# Nanobody recognition of a bacterial ester cyclase

The target is a bacterial ester cyclase: MEPTEANKLVVQAYVKAFNQGDMQALRTIFAPDALVYGVLGWGSMEQVIPVWQELHNAFNIQLEVESIIAEGDEVAVRYTERGQSIGSFRGSAITDKTYEIVAMEHFVVRDGQVQRRWGARDSAAQFRQMGLSLG

The starting nanobody, numbered sequentially like the target, is: EVQLVESGGGLVQAGGSLRLSCAASGSITNILFIGWYRQAPGKQRVVVASIFVPGIELYSNSVKGRFTISRDNAKNTVYLQMNSLKPEDTAVYYCWLLTRRQRDYWGQGTQVTVSS

This is the structural model for those sequences.
């Protein structure tokens, strides 16, 4: 199997685990010393897992892969991201409103594990659609 | 090393079902994925279904809702339950295993033929 195809499979497993809110699966997908950039900046897995749990509880975020490309150790994905304000994130209101935005993630995959991940999304559009303030 | 032995292929009418089995033997550590690929005549081998260990199931779009992958850890066996079979599912089905060091192992394949 080509390494890029194996790396895409690892990222597809990440997407499914993320959509399921399966934090134990996410821990096994990421290397123990992985660095993850997300909504609160850079973090270790120990720092990021609680944030992902809070985001999932707050918004039930669902990622639909629109495009996935790979070269070398790197994988890039463009998503349609959907969710709903059903819980509080960092003190936010709860509005029951939904959102749909573009999200992008970039991964470095080594030895069958995610070593680095960057996530980017239009948080202004996300919060606006849900009737939330950015604070 | 690891050996993979498939069974359960055969001829079936469209709309029917088959269950494929794959017995894995040998020193099986560091498994990242275990699953099934298929190769239709004149086409490239493509993934059908896989399990990310410890248990996330992935399916190609063409088989979602019709095929179910499962694993019996005690027997080191993976299964593919194929329901609502269509002629386009006709292929050689390969059991496949990928380690974290990206070494893969393949079975010899089992033929599935779906008649109209």
């Amino acid at each position: 199997m080509e390494p890029t195809e194996a790396n895409k499979l690892v990222v597809q497993a990440y997407v499914k685990a993320f959509n399921q809110g399966d934090m134990q699966a996410l821990r096994t997908i990421f290397a123990p010393d992985a660095l993850v950039y997300g909504v609160l900046g850079w973090g270790s897995m120990e720092q990021v897992i609680p944030v992902w749990q809070e985001l999932h509880n707050a918004f039930n975020i669902q990622l639909e892969v629109e495009s996935i490309i790979a070269e070398g150790d790197e994988v890039a994905v463009r998503y349609t991201e959907r969710g709903q304000s059903i819980g509080s994130f960092r003190g936010s209101a709860i509005t029951d409103k939904t959102y749909e935005i573009v999200a992008m993630e970039h991964f470095v995959v080594r030895d069958g594990q995610v070593q680095r991940r960057w996530g980017a999304r239009d948080s202004a559009a996300q919060f606006r659609q849900m009737g939330l303030s950015l604070g | 090393e690891v050996q993979l032995v498939e069974s359960g292929g055969g001829l079936v009418q469209a709309g029917g079902s088959l269950r494929l089995s794959c017995a894995a033997s040998g020193s099986i550590t560091n498994i990242l994925f275990i699953g099934w690929y298929r190769q239709a005549p004149g086409k490239q081998r493509v993934v059908v279904a896989s399990i990310f260990v410890p248990g996330i199931e992935l399916y190609s779009n063409s088989v979602k809702g019709r095929f179910t992958i499962s694993r019996d850890n005690a027997k080191n066996t993976v299964y593919l339950q194929m329901n609502s079979l269509k002629p386009e599912d006709t292929a050689v089905y390969y059991c496949w295993l990928l380690t974290r060091r990206q070494r893969d192992y393949w079975g010899q394949g089992t033929q599935v033929t779906v008649s109209s």

All structures and effects on binding described here are computed, and none has been tested by experiment.

## CDR3 and its neighbours

If Arg100→Asn is made in the binder's CDR3, binding is predicted to be poorer. Arg100 packs against target Gln113 and shares a backbone hydrogen bond with target Gly112. The candidate cannot be placed reliably, so it is only an inference that asparagine is too small to engage this loop.

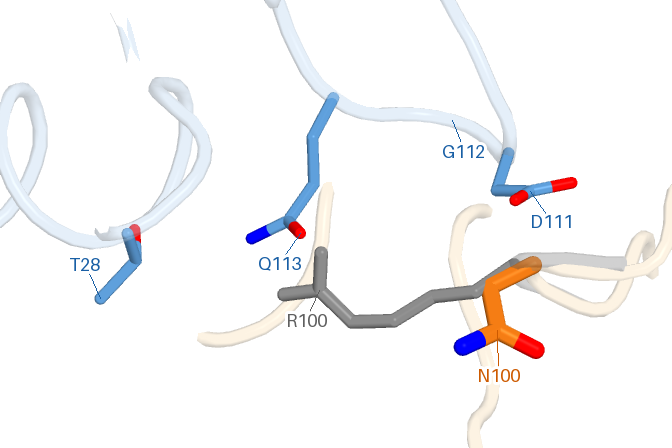
Arg100→Asn is shown with the old side chain in gray, the new one in orange, and target Asp111, Gly112 and Gln113 in blue. Each close-up shows one of several predicted models, with close polar atoms joined by dashes; the text follows the consensus of the predictions, so the two can differ.

The binder is next modified through Phe52→Val + Leu98→Ile + Gln102→Thr, and its predicted affinity falls. In the starting design, Phe52 of CDR2 rests on target Ala13 and Ile29, while in CDR3 Leu98 meets target Ala6 and Gln102 reaches target Pro3 and Asn7. All three replacements are β-branched and may fit poorly, but no dependable complex emerges and none can be blamed alone.

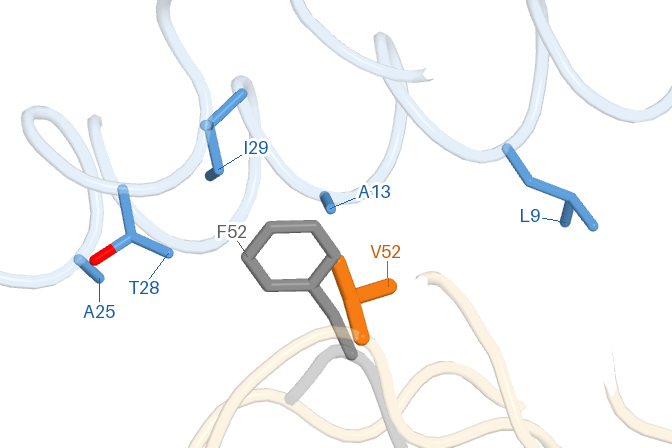
Phe52→Val is shown with target Ala13, Thr28 and Ile29.

The Trp96→Leu candidate is expected to bind worse. At the base of CDR3, Trp96 covers target Met1 and Leu9. Leucine probably offers these nonpolar residues too little surface, although its placement is uncertain.

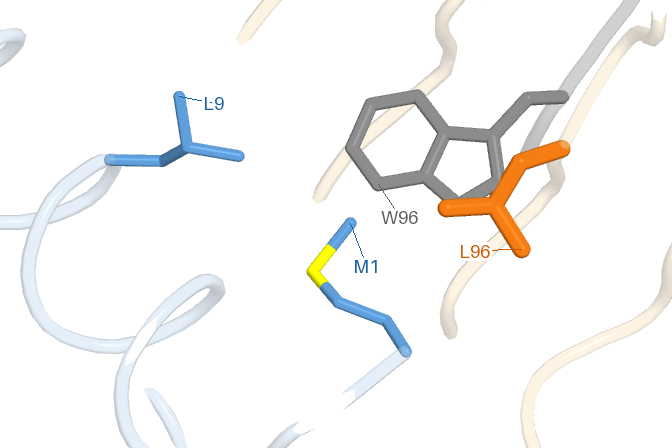
Trp96→Leu is shown with target Met1 and Leu9.

With Gln102→Leu, modelled binding is better, and this candidate becomes the running best. Position 102 gives up its hydrogen bond to target Asn7, but keeps target Pro3 and adds Ala6, suggesting that the start of this helix rewards nonpolar packing. Elsewhere, binder Leu32 and Phe52 gain target Val10, and Leu98 replaces framework Tyr37 against target Met1.

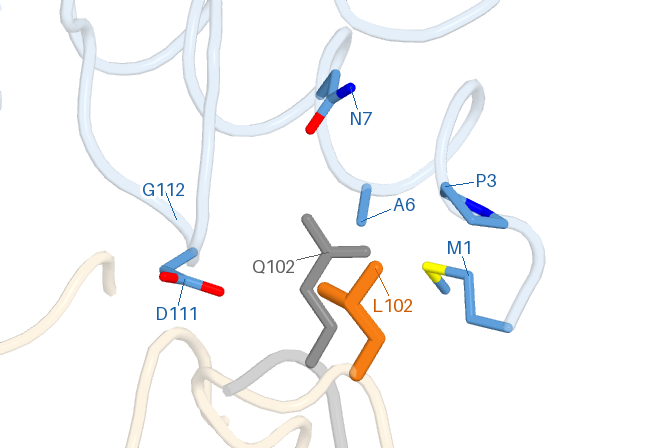
Gln102→Leu is shown with target Pro3, Ala6 and Asn7.

## CDR1 and CDR2 against the target helices

Through Phe52→Met + Glu57→Asp + Trp96→Leu, computed affinity falls sharply. The mutations remove the aromatic rings lying on target Val10, Ala13 and Ile29 and on target Met1 and Leu9, and shorten the CDR2 residue whose backbone bonds to target Lys16. No clear binding mode results. Trp96→Leu, already unfavorable alone, plausibly contributes.

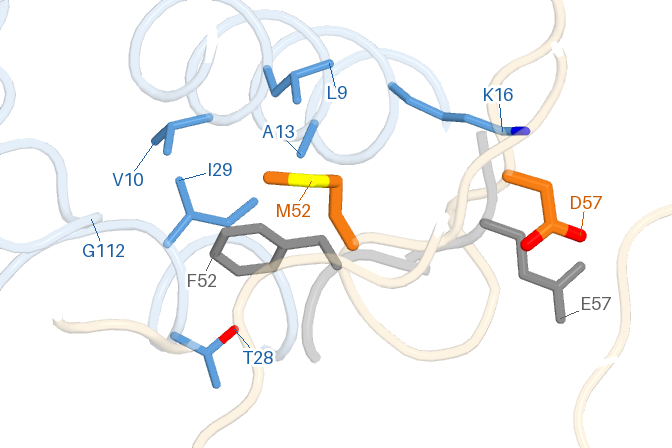
Phe52→Met + Glu57→Asp is shown with target Val10, Ala13, Lys16 and Ile29.

The Leu32→Asn candidate is predicted to bind worse. Leu32, in CDR1, touches target Val10 and Gly112; asparagine stays against Gly112 and hydrogen-bonds to its backbone, but leaves Val10. Among other shifts, binder Phe52 also loses target Val10. The new polar bond apparently does not repay the lost hydrophobic cover.

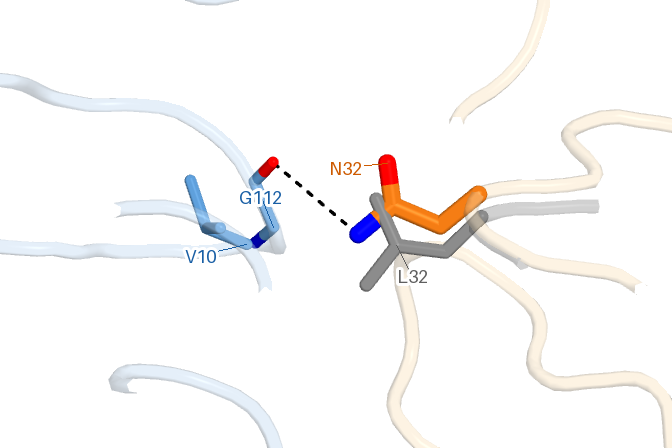
Leu32→Asn is shown with target Val10 and Gly112.

If Phe52→His is made, binding is expected to be far poorer. The phenyl ring sits among target Val10, Ala13 and Ile29, and the candidate finds no convincing position without it. A smaller, more polar ring may serve this patch badly given the binder's present surrounding residues.

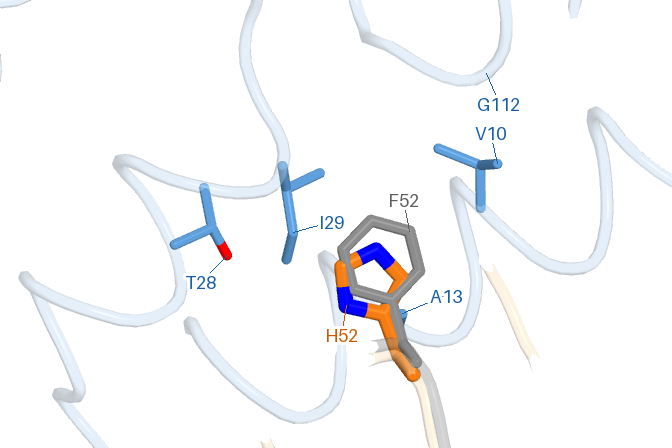
Phe52→His is shown with target Val10, Ala13, Thr28 and Ile29.

## The CDR2 and CDR3 flanks

The binder is modified through Pro54→Gly + Ile56→Val + Leu102→Tyr, and its predicted affinity rises greatly, so all three mutations are carried forward. Tyr102 retains leucine's packing on target Pro3 and Ala6, extends to Gly112, and hydrogen-bonds to Asn7 and the Gly112 backbone. Its own backbone also pairs with that of target Met1. In CDR2, Gly54 only grazes target Thr28, where proline had packed, and Val56 keeps target Ala13 and Lys16 while releasing Ala25 and Ile29. Tyrosine's combination of packing and polar bonding is an attractive explanation, but the slimmer CDR2 may matter too.

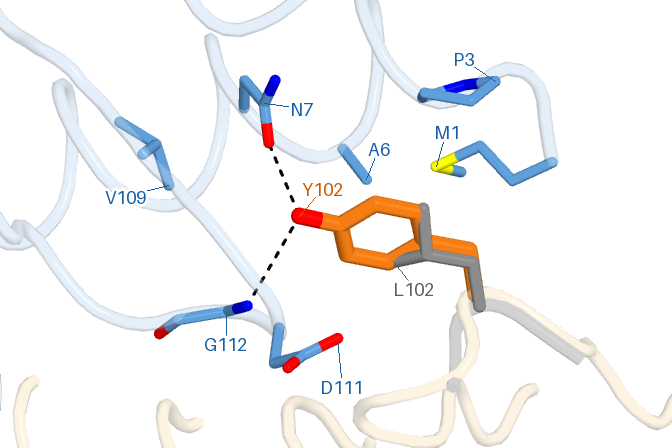
Leu102→Tyr is shown with target Met1, Pro3, Ala6, Asn7 and Gly112.

The Gly54→Thr + Leu98→Pro + Asp104→Thr candidate is computed to bind far worse. In the running best, Leu98 lies against target Met1, while Asp104 brushes that residue and Gly54 brushes target Thr28. Proline could distort CDR3 and threonine could restrict the CDR2 turn, but there is no trustworthy geometry to distinguish these possibilities.

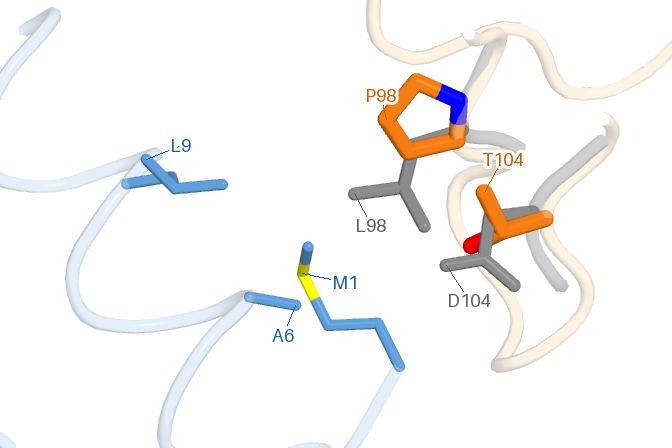
Leu98→Pro + Asp104→Thr is overlaid on the earlier design's pose, with target Met1, Ala6 and Leu9.

If Leu32→Phe + Glu57→Asp + Arg100→Leu is introduced, predicted binding is much poorer. Beforehand, Leu32 fits against target Val10 and Gly112, the Glu57 backbone bonds to target Lys16, and Arg100 bonds to the backbone of target Asp111 and Gly112. The new contacts are unresolved. Phenylalanine may crowd its site, and a leucine side chain cannot donate hydrogen bonds.

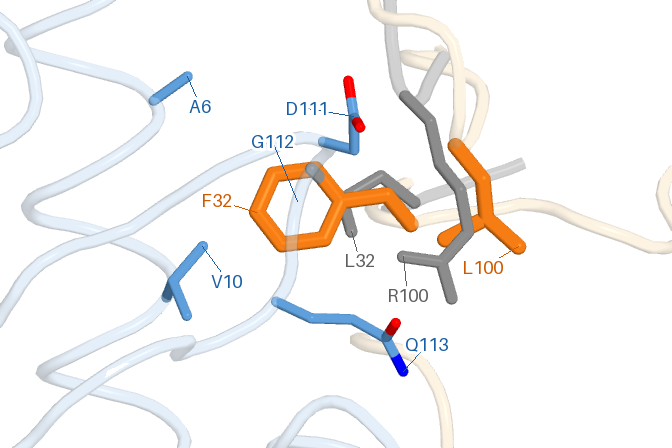
Leu32→Phe + Arg100→Leu is shown with target Val10, Asp111, Gly112 and Gln113.

Through Val56→Leu + Trp96→Phe + Tyr102→Leu, modelled affinity drops steeply. The candidate enlarges the side chain facing target Ala13 and Lys16, shrinks the ring over target Met1 and Leu9, and removes the hydroxyl near target Asn7 and Gly112. It adopts no well-defined orientation, and the three effects cannot be separated.

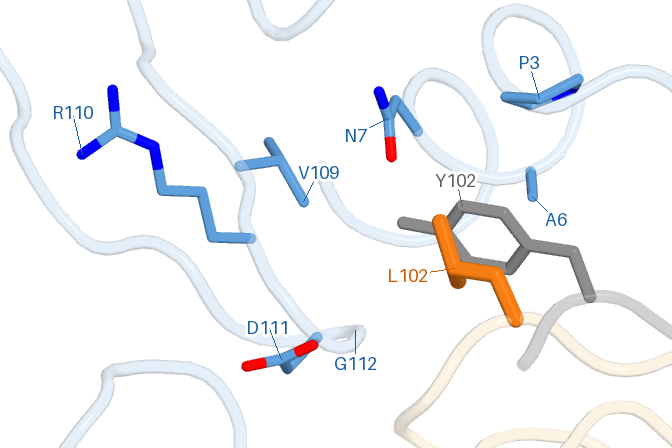
Tyr102→Leu is shown with target Pro3, Ala6, Asn7 and Gly112.

The Asp104→Glu candidate is expected to bind about equally and is not retained. Where aspartate scarcely reaches target Met1, the longer glutamate packs against it and hydrogen-bonds to its backbone. Binder Tyr102 meanwhile loses its bond to target Gly112, which may cancel the gain.

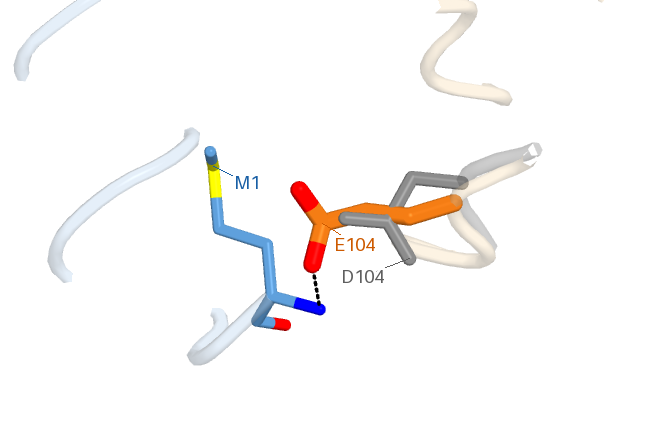
Asp104→Glu is shown with target Met1.

## The helical face and adjoining loop

If Phe33→Trp + Phe52→Trp + Leu58→Tyr is made, binding is predicted to be far poorer. In CDR1, Trp33 trades target Val10 for Ala13 and bonds to the backbone of target Leu9, while Trp52 gains target Val10 and a hydrogen bond to Thr28. However, Tyr58 in CDR2 loses nearly all of leucine's packing on target Gln12, Ala13 and Lys16, and the bonds from binder Glu57 to target Lys16 and from binder Arg100 to target Gly112 disappear. Together, the larger rings seem to displace neighbouring contacts.

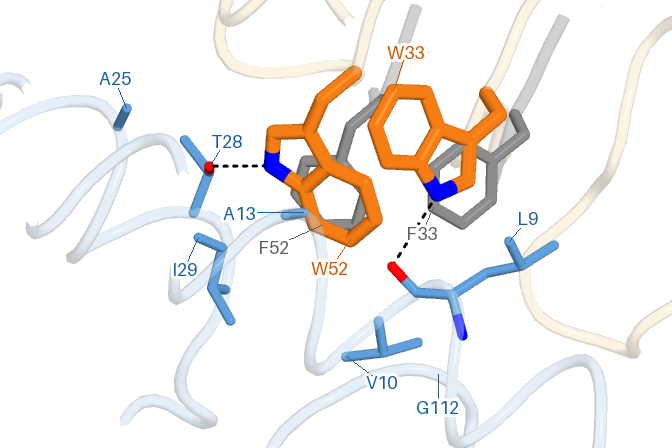
Phe33→Trp + Phe52→Trp is shown with target Leu9, Val10, Ala13, Thr28 and Ile29.

The running best is modified through Phe52→His, and its computed affinity rises, so the mutation is kept. Histidine touches the same target residues as phenylalanine here, namely Ala13, Thr28 and Ile29. Binder Phe33 gains target Ala13 and Val56 gains target Ala17, while Arg100 loses its bond to target Gly112. The smaller ring may let its neighbours settle closer to the helix. Because the same mutation is strongly unfavorable before positions 54, 56 and 102 change, its value appears to depend on that background, in a way the contacts do not fully explain.

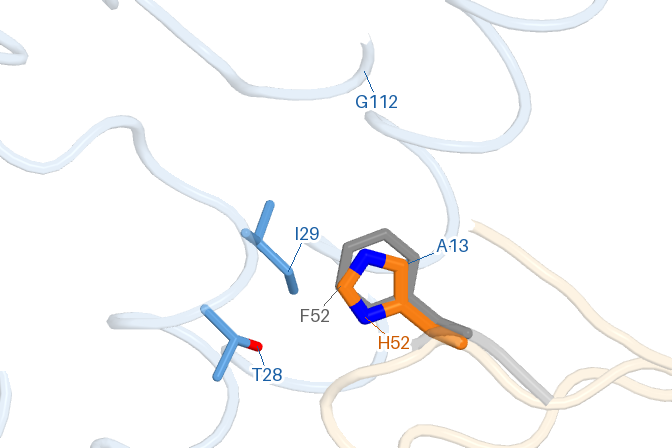
Phe52→His is shown with target Ala13, Thr28 and Ile29.

The Glu57→Thr candidate is predicted to bind about equally, and Glu57 stays. Both residues bond to target Lys16 through their backbone, which probably explains why the side chain matters little.

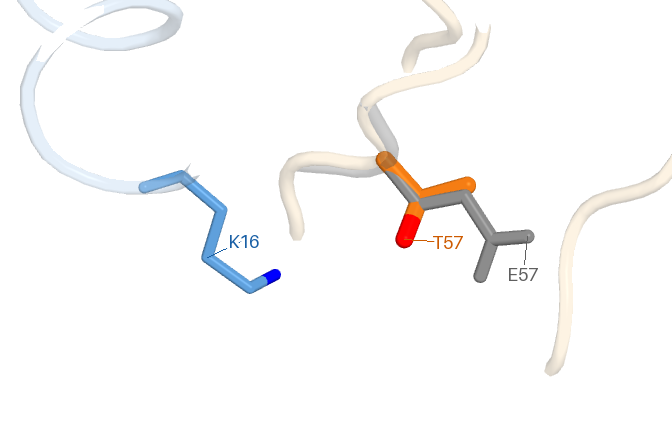
Glu57→Thr is shown with target Lys16.

With Gly54→His, modelled binding is much poorer. Glycine only skims target Ala25 and Thr28. Histidine packs against Thr28, but binder His52 loses target Thr28 and Ile29, and Val56 loses target Ala17. Bulk at this turn appears to prop CDR2 away from the helices.

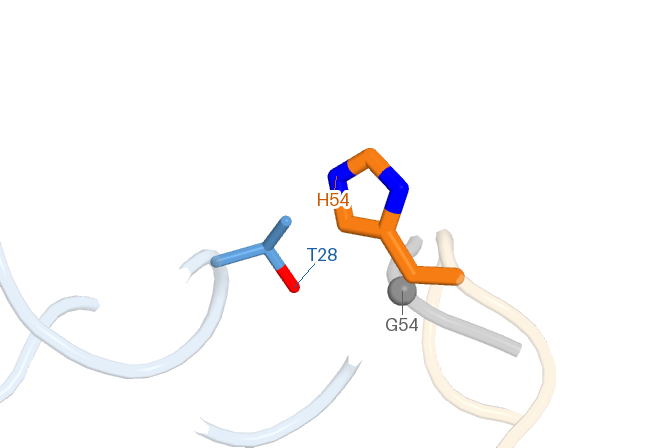
Gly54→His is shown with target Thr28.

When the binder is modified through Arg100→His, its expected affinity holds steady, leaving the running best unchanged. Arginine's packing and hydrogen bond with target Gln113 give way to a bond to the backbone of target Asp111. One polar attachment to this loop seems to substitute for another.

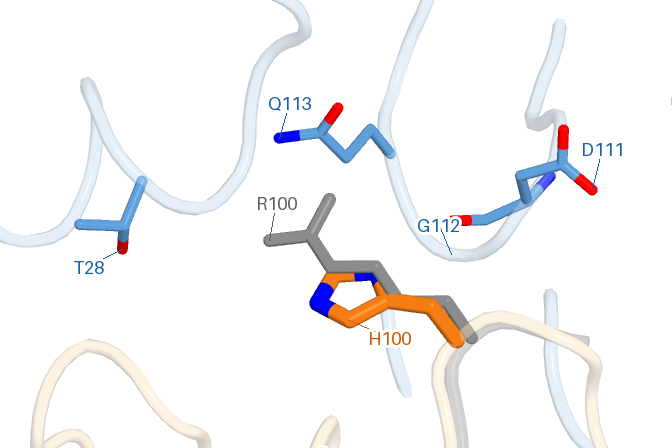
Arg100→His is shown with target Asp111, Gly112 and Gln113.

## The interface as a whole

The best design overall carries Phe52→His + Pro54→Gly + Ile56→Val + Gln102→Tyr. Its interface is modelled with confidence, and it is predicted to bind far better than the starting nanobody.

Its sequence is: EVQLVESGGGLVQAGGSLRLSCAASGSITNILFIGWYRQAPGKQRVVVASIHVGGVELYSNSVKGRFTISRDNAKNTVYLQMNSLKPEDTAVYYCWLLTRRYRDYWGQGTQVTVSS

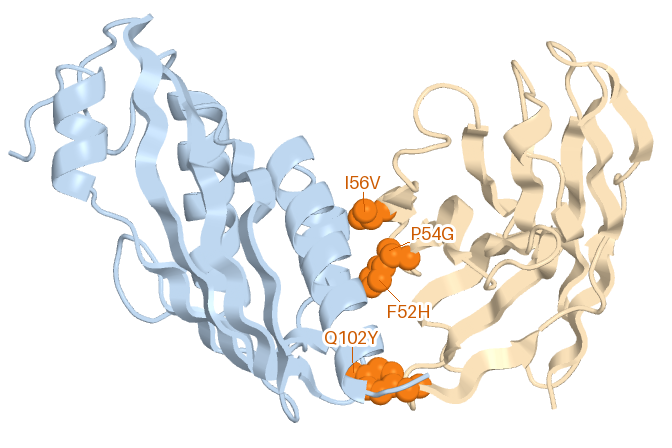
The final complex is shown with the target in pale blue, the binder in pale orange, and side chains differing from the start as orange spheres.

The predictions favor a binder that covers the target's N-terminus and first helix with nonpolar side chains. Binder Trp96 and Leu98 lie on target Met1, Leu32 and Phe33 together cover target Leu9, Val10 and Ala13, and Val56 and Leu58 flank target Ala13 and Lys16. At binder position 102, leucine is preferred to glutamine, and the best combination uses tyrosine, which packs on target Pro3 and Ala6 while bonding to Asn7 and Gly112.

In CDR2, the predictions favor the compact pair Gly54 and Val56, with His52 preferred only in the background containing that pair and Tyr102. Position 100 accepts arginine or histidine against the target loop, position 57 glutamate or threonine, and position 104 either acidic residue. The models disfavor asparagine at 32 or 100, leucine at 96, histidine's bulk at 54, and simultaneous enlargement of 33, 52 and 58. An added hydrogen bond is not expected to help when it costs established packing on the helices.